User: The target is an N-acetyltransferase from Streptococcus, and the design is a 63-residue minibinder.

Target sequence: MFDDLPEWFGIPESTKEYIDTAGNQICLLAKDSQDYIGFMSLIETSEGFEIDCMGVLKSYQNQGIGSLMMDTLKEFARQKEKTALLVKTLSEAYPSSEYAKTRAFYEKMGFIKSRYLDIWGEELPCLEMSCQF

Starting binder: FFFSFSASSYSNLTKEELEKIIEEEEKKAEEAGEILIYIIAIEYLGGGEIEINLQIFRVPRKQ

Computed backbone of the complex, before any changes:
Amino acid sequence: MFDDLPEWFGIPESTKEYIDTAGNQICLLAKDSQDYIGFMSLIETSEGFEIDCMGVLKSYQNQGIGSLMMDTLKEFARQKEKTALLVKTLSEAYPSSEYAKTRAFYEKMGFIKSRYLDIWGEELPCLEMSCQF
Amino acid sequence: FFFSFSASSYSNLTKEELEKIIEEEEKKAEEAGEILIYIIAIEYLGGGEIEINLQIFRVPRKQ
């Protein structure tokens, strides 16, 4: 699994081992002229896709790039006859203005809170959000 | 929620073909003032071989 790295051209050896055991790599990239300005790493599920990691270059934030990437992902998912998107993020039990903005963005994009999970331990409370369509 | 411009799909690409297609689409998007969004699926086949599938969307830049 790729953590927060948008670099897909050179797959590190540890990533190759992970992919061989965990499945295929899917990513969405956004480019403005010669610059990569946004990315998503994706995990295919039976219902659709899980967004594993997502980012927009800071100088491009608040210009609708995140929404554009999300709309593109939804169109791609519909073409694949998928019905849902998932994301896991830190819940409100972890006080963070950055993650509060992240949750607000997903809510704006039609995600709702789905499940609270114990998969990251007590210090990193996990919230699963889903967008059905 | 409409995506009003066409998407291009490419299957079973080599790495070299992928790079060339992306470079060509970058030039088109730059000339048209568009943002390029693409989805790449990479499957590792063992023995160092990969299978690459690509879908490209060119999106008008908001004014």

What site does the binder occupy?

Expert: It lies along an exposed strand edge and a neighboring helix. The structures and binding effects described here all come from computation, not measurement.

The binder's second strand extends the target's sheet: Leu36, Tyr38, Ile40 and Ile42 form backbone hydrogen bonds with target Lys31, Leu29, Cys27 and Gln25, respectively. Binder Ile37, Ile39, Phe57 and Val59 cover a largely nonpolar surface that includes target Leu28, Leu68, Thr72 and Phe76. Binder Glu26 and Arg61 form salt bridges with target Lys31 and Asp32. This design is the current lead until a variant improves on it.

User: What does Glu30→Tyr/Tyr44→Met do?

Expert: This variant is expected to bind about as well as the start, which stays the lead. In the binder's helix, Tyr30 still touches target Ser33 but lacks glutamate's hydrogen bond. On the second strand, position 44 trades target Ile19 for contact and a backbone hydrogen bond with target Asn24. Binder Lys15 also gains a salt bridge to target Asp20, so gains and losses may cancel.

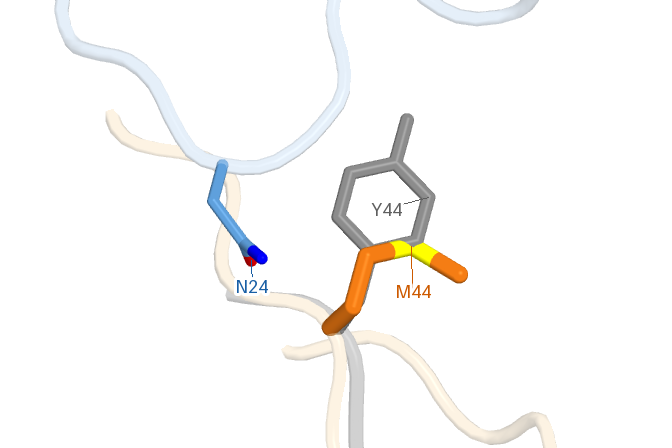
Tyr44→Met beside target Asn24, with the old binder overlaid on the new pose, the old side chain gray, the new one orange and target residues blue. These views use one predicted model apiece and draw its polar contacts as dashes; only those that persist from model to model count as bonds in the text.

User: How about Phe3→Leu?

Expert: Predicted binding is essentially unchanged, so it is not kept. In the binder's N-terminal loop, Phe3 only grazes target Thr72, whereas leucine rests against target Asp71. The aromatic ring seems dispensable.

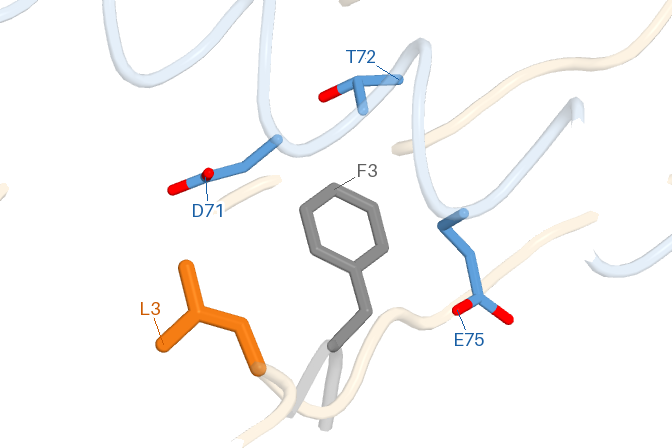
Phe3→Leu near target Asp71, Thr72 and Glu75.

User: And reversing a charge with Glu30→Lys?

Expert: It is expected to be a comparable binder, and the lead stands. Lysine loses the hydrogen bond to target Ser33 and hardly reaches that residue. Together with the tyrosine variant, this suggests that the bond contributes little.

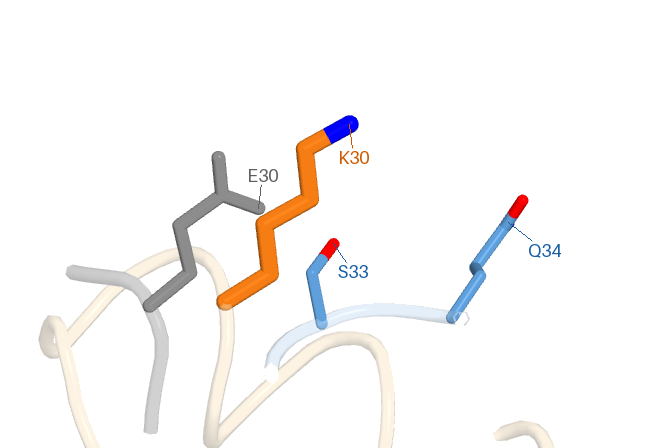
Glu30→Lys with target Ser33 and Gln34.

User: What happens with Glu43→Ala?

Expert: A weaker binder is expected, so glutamate stays. Glu43, on the binder's second strand, lies against target Asn24. With alanine, the binder adopts a different pose, and the small side chain only brushes target Gln25, Ile26 and Phe76. Glutamate may help position the strand, though its modest contact does not fully explain the rearrangement.

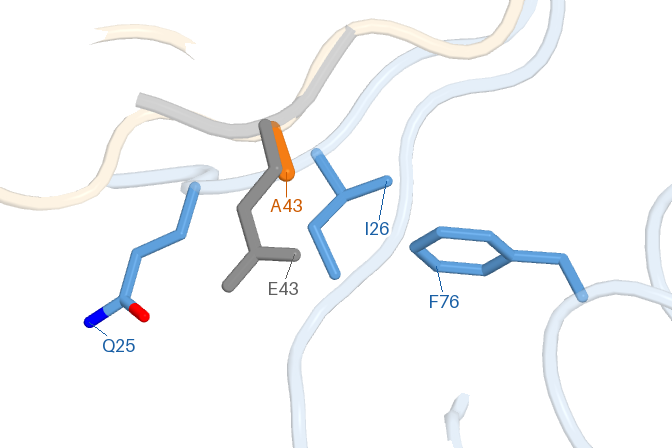
Glu43→Ala near target Gln25, Ile26 and Phe76, with the old binder overlaid on the new pose.

User: What about Phe1→Ser?

Expert: This variant is expected to be a stronger binder and becomes the current lead. The binder's terminal phenylalanine only skims target Glu75, and serine makes no lasting contact. Binder Tyr38 gains contact with target Lys31, but that also occurs in variants with no benefit. The contacts leave the gain unexplained, though a small polar residue may suit an exposed terminus better.

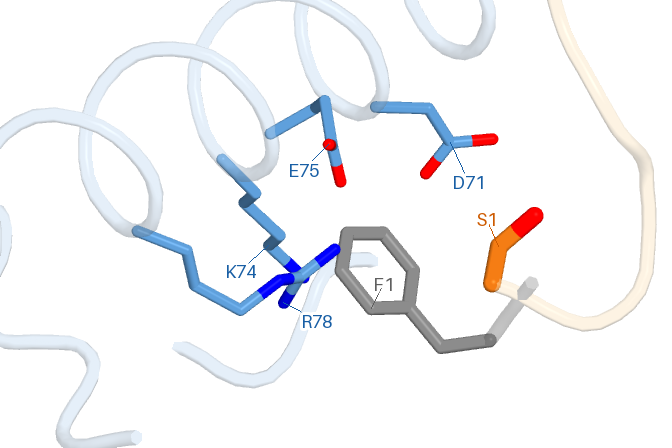
Phe1→Ser near target Asp71, Lys74, Glu75 and Arg78.

User: How does Ile37→Val compare with that lead?

Expert: It is expected to bind similarly and is not adopted. From the second strand, binder Ile37 reaches target Leu28, Ala30, Leu68, Met69 and Thr72. Valine, one carbon smaller, loses Leu68 and Met69 but keeps the others. Its branched, nonpolar shape apparently fills enough of the space.

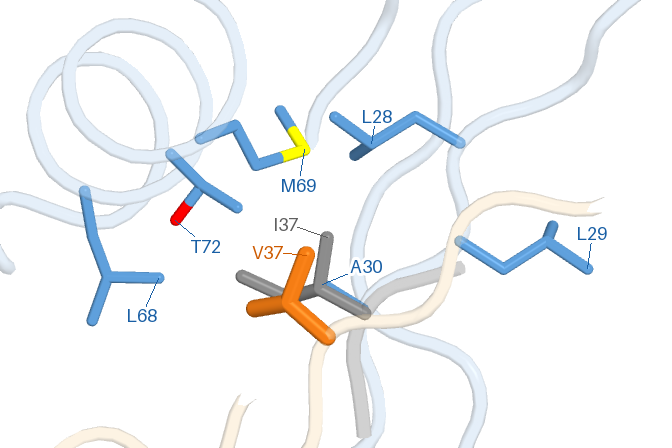
Ile37→Val among target Leu28, Ala30, Leu68, Met69 and Thr72.

User: And Glu26→Asp?

Expert: Expected binding stays level, leaving the lead in place. The shorter acid on the binder's helix still forms the salt bridge with target Lys31, so either length seems workable. Binder Glu30 loses its hydrogen bond to target Ser33, again without evident cost.

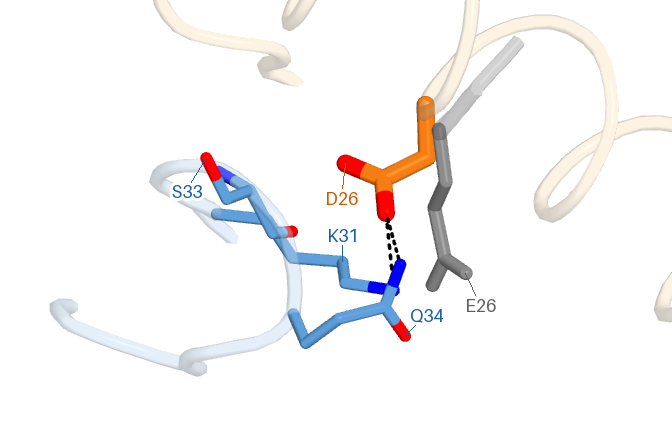
Glu26→Asp with target Lys31, Ser33 and Gln34.

User: What does Ile35→Leu change?

Expert: Neither a stronger nor a weaker binder is expected, so isoleucine remains. Both isomers, early in the second strand, rest against target Asp32, which suggests that the position of the branch matters little here.

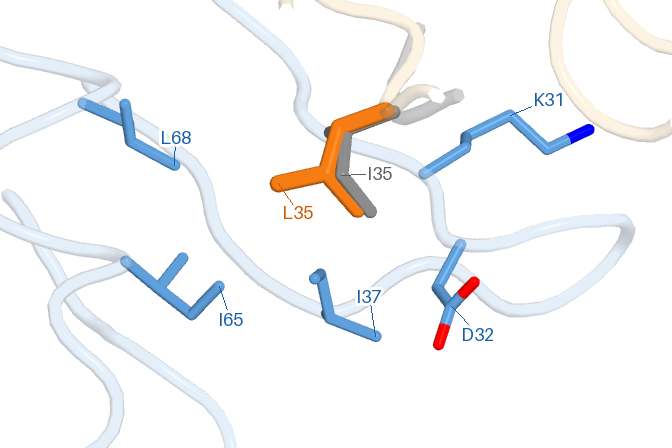
Ile35→Leu near target Lys31, Asp32, Ile65 and Leu68.

User: How does Tyr38→Lys/Glu43→Pro fare?

Expert: It is expected to be a far weaker binder and is dropped. Binder Tyr38 pairs with the backbone of target Leu29, lies against Leu29 and Lys31, and hydrogen-bonds to target Tyr36. In the variant's different pose, Lys38 pairs with target Lys31 instead and bonds to the backbone of target Ser33. Position 43 moves from grazing target Asn24 to grazing Gln25 and Ile26.

Lysine lacks the flat ring, and proline lacks a backbone NH and fits strands poorly. Either could upset the pairing.

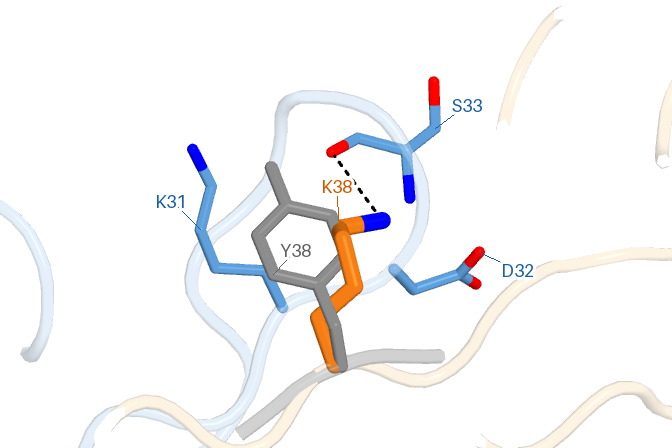
Tyr38→Lys near target Lys31, Asp32 and Ser33, with the old binder overlaid on the new pose.

User: What about Ile42→Phe?

Expert: The prediction is for an equivalent binder, so the lead holds. This second-strand position keeps its backbone bond with target Gln25, while the ring adds contact with target Ile11 and Gln25. Extra nonpolar contact here brings no evident reward.

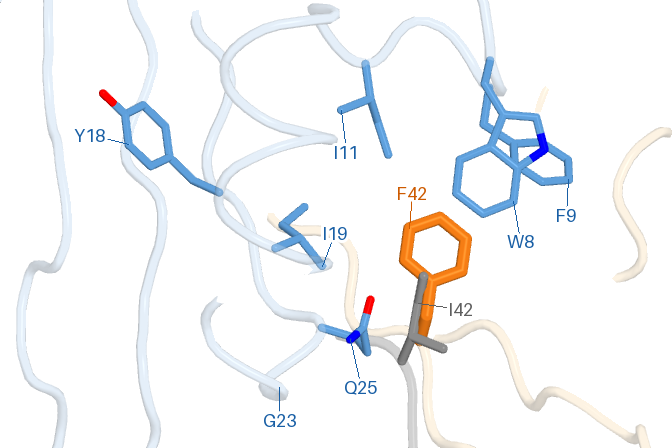
Ile42→Phe among target Trp8, Phe9, Ile11, Tyr18 and Gln25.

User: And Tyr44→Trp/Phe57→Leu?

Expert: This pair is expected to give a weaker binder and is set aside. Binder Trp44 touches target Gly23 and Asn24 but loses tyrosine's hydrogen bond to the backbone of target Ala22. On the binder's third strand, Leu57 still meets target Thr72, while Gln55 loses its hydrogen bond to target Gln79. New contacts along the second strand apparently fail to compensate, and neither substitution can be blamed alone.

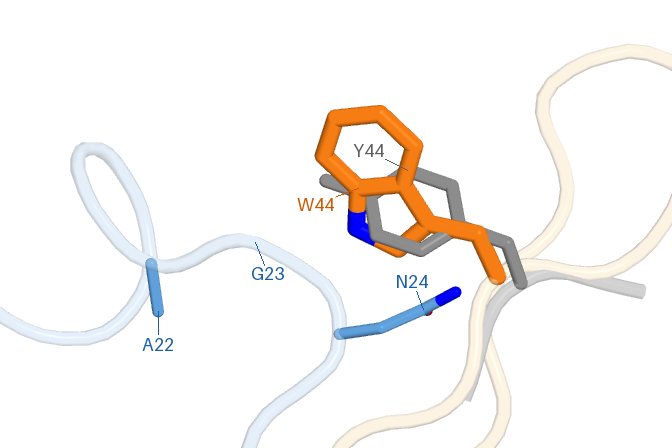
Tyr44→Trp beside target Ala22, Gly23 and Asn24.

User: What comes of Glu26→Tyr/Ile40→Leu?

Expert: Binding is expected to match the current lead, which is retained. Binder Tyr26 gives up the salt bridge but lies against target Lys31, Ser33 and Gln34 and hydrogen-bonds to the Ser33 backbone, perhaps making up for the lost charge pair. Binder Leu40 preserves the backbone bond with target Cys27.

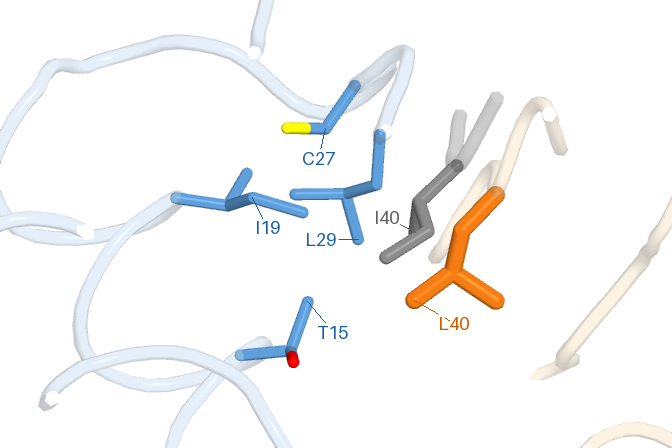
Ile40→Leu near target Thr15, Ile19, Cys27 and Leu29.

User: How about Ile40→Gln/Ile42→Thr?

Expert: A stronger binder is expected, and both substitutions join Phe1→Ser in the current lead. Their backbone bonds to target Cys27 and Gln25 persist. Elsewhere, binder Leu36 gains contact with target Lys31, and binder Tyr44 bonds to the backbone of target Asp20.

Polar side chains may suit this face of the strand if it is partly exposed to water, and threonine retains the β-branching that favors strands. Their separate contributions are unknown.

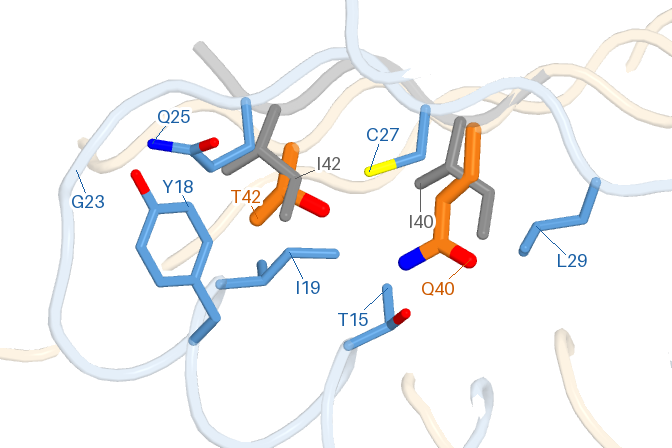
Ile40→Gln/Ile42→Thr with target Thr15, Tyr18, Ile19, Gln25 and Cys27.

User: What does Tyr44→Ile do?

Expert: It is expected to be about as strong a binder and is not carried forward. Isoleucine touches target Ala22 and Gly23 and keeps the backbone hydrogen bond to target Asn24, but loses the bond to target Asp20. That bond therefore seems unlikely to explain the preceding gain.

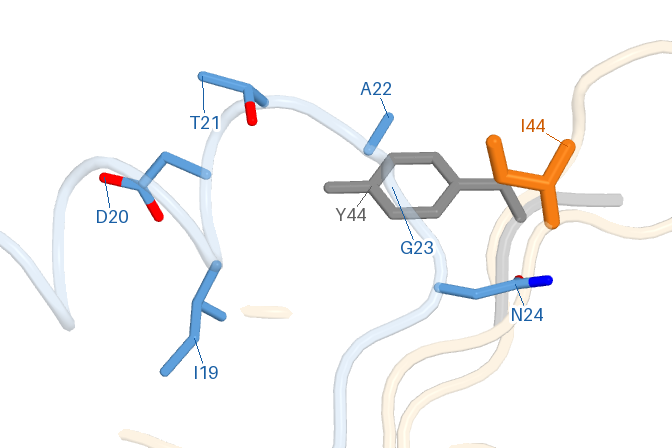
Tyr44→Ile alongside target Ile19 through Asn24.

User: And Ile37→Thr/Glu43→Asp?

Expert: The variant is expected to be a weaker binder, so the lead is unchanged. Binder Thr37 gains a hydrogen bond to target Thr72 but loses target Leu28, Leu68 and Met69. Either acid at binder position 43 only brushes target Asn24. Since similarly sized valine is tolerated at 37, a hydroxyl in nonpolar surroundings is a plausible cause, although the aspartate may contribute.

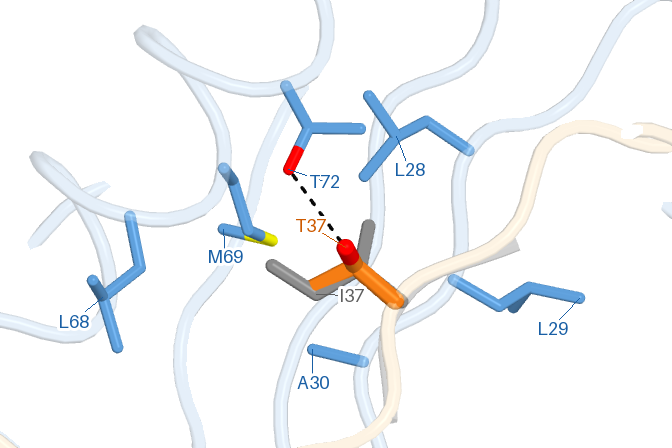
Ile37→Thr among target Leu28, Ala30, Leu68, Met69 and Thr72.

User: What happens with Phe5→Thr?

Expert: This substitution is expected to make a stronger binder, and it enters the current lead. On the binder's first strand, Phe5 rests against target Glu75, whereas threonine has no persistent target contact. Other contacts also disappear, including binder Phe57 with target Phe76, so the interface offers no clear explanation. A polar, strand-favoring residue may simply suit the binder's own surface.

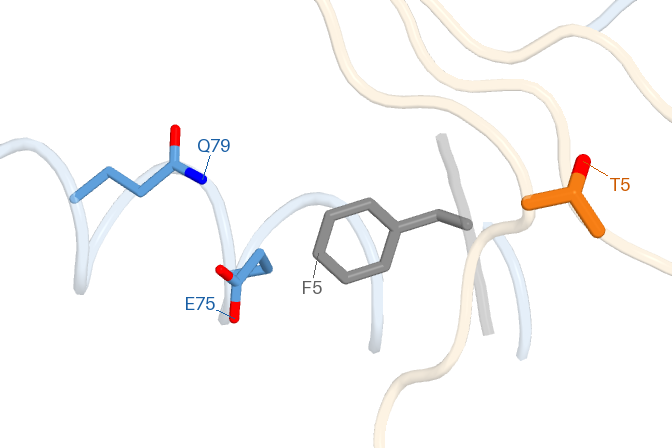
Phe5→Thr near target Glu75 and Gln79.

User: How does Glu26→Ser/Ile39→Arg compare?

Expert: A much weaker binder is expected, and neither substitution is kept. Binder Ser26 exchanges the salt bridge with target Lys31 for a hydrogen bond to the target's Ser33 backbone. On the second strand, Arg39 keeps target Phe76 but leaves target Leu28 for Ile26. The earlier Tyr26 variant tolerates losing the salt bridge, which points toward arginine's charge in a nonpolar patch. However, serine also lacks tyrosine's packing, so both may matter.

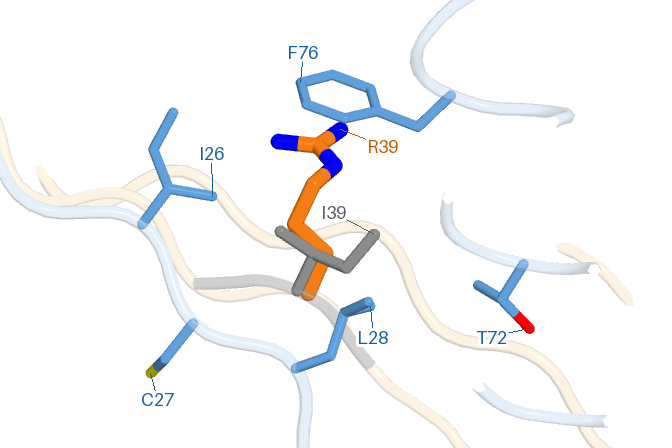
Ile39→Arg among target Ile26, Leu28, Thr72 and Phe76.

User: What about Ala41→Arg?

Expert: No appreciable change in binding is predicted, so alanine stays. This second-strand residue scarcely reaches target Gln25 and Ile26, while arginine lies against Ile26 and forms a salt bridge with target Glu44. The cost of ordering a long side chain, or binder Tyr44's lost contact with target Ile19, may offset that gain.

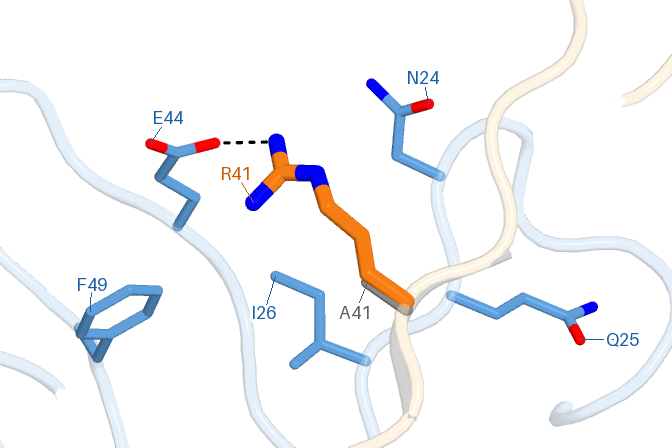
Ala41→Arg with target Gln25, Ile26, Glu44 and Phe49.

User: And Leu18→Asp/Glu19→Val?

Expert: It is expected to be a weaker binder and is not adopted. Neither helix position contacts the target consistently, before or after. Yet the pose shifts, and binder Glu26, Ile35 and Tyr38 lose packing against target Lys31, Ile65 and Tyr36, respectively. Aspartate and valine both favor helices less than the residues they replace, so the effect may pass through the binder's fold.

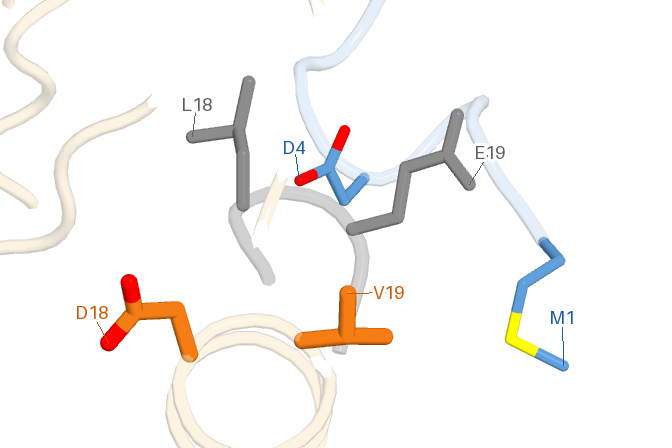
Leu18→Asp/Glu19→Val with target Met1 and Asp4, the old binder overlaid on the new pose.

User: Which design is best overall?

Expert: The one carrying Phe1→Ser/Phe5→Thr/Ile40→Gln/Ile42→Thr. It is expected to be a far stronger binder than the start, and its interface is predicted with confidence.

Final binder: SFFSTSASSYSNLTKEELEKIIEEEEKKAEEAGEILIYIQATEYLGGGEIEINLQIFRVPRKQ

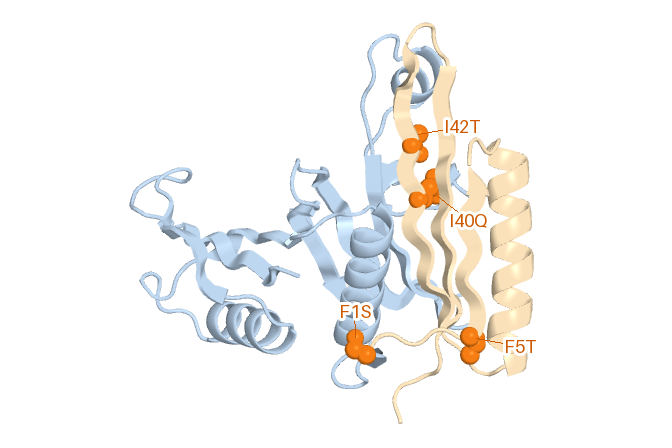
The whole final complex, with the target pale blue, the binder pale orange and side chains that differ from the start as orange spheres.

User: So what does this target want from a binder?

Expert: The predictions favor a strand paired with the target's backbone from Gln25 to Lys31, with nonpolar side chains at binder positions 37 and 39 facing target Leu28 and the adjacent helix. Isoleucine or valine serves at 37. The best design also keeps binder Tyr38 against target Leu29 and Tyr36, Glu43 beside target Asn24, and Gln55, Phe57 and Val59 along the target's helix, though most of these are not tested alone.

Around that core, they favor small polar residues at binder positions 1 and 5, and glutamine with threonine at 40 and 42. Binder positions 26, 30, 35, 41 and 44 allow some variety, but added contacts need not improve predicted binding.

They disfavor variants that put polarity or charge at binder positions 37 or 39, replace Tyr38 while adding proline to the pairing strand, or introduce poor helix formers at 18 and 19, all lessons inferred from paired substitutions. Alanine at 43 is disfavored even on its own.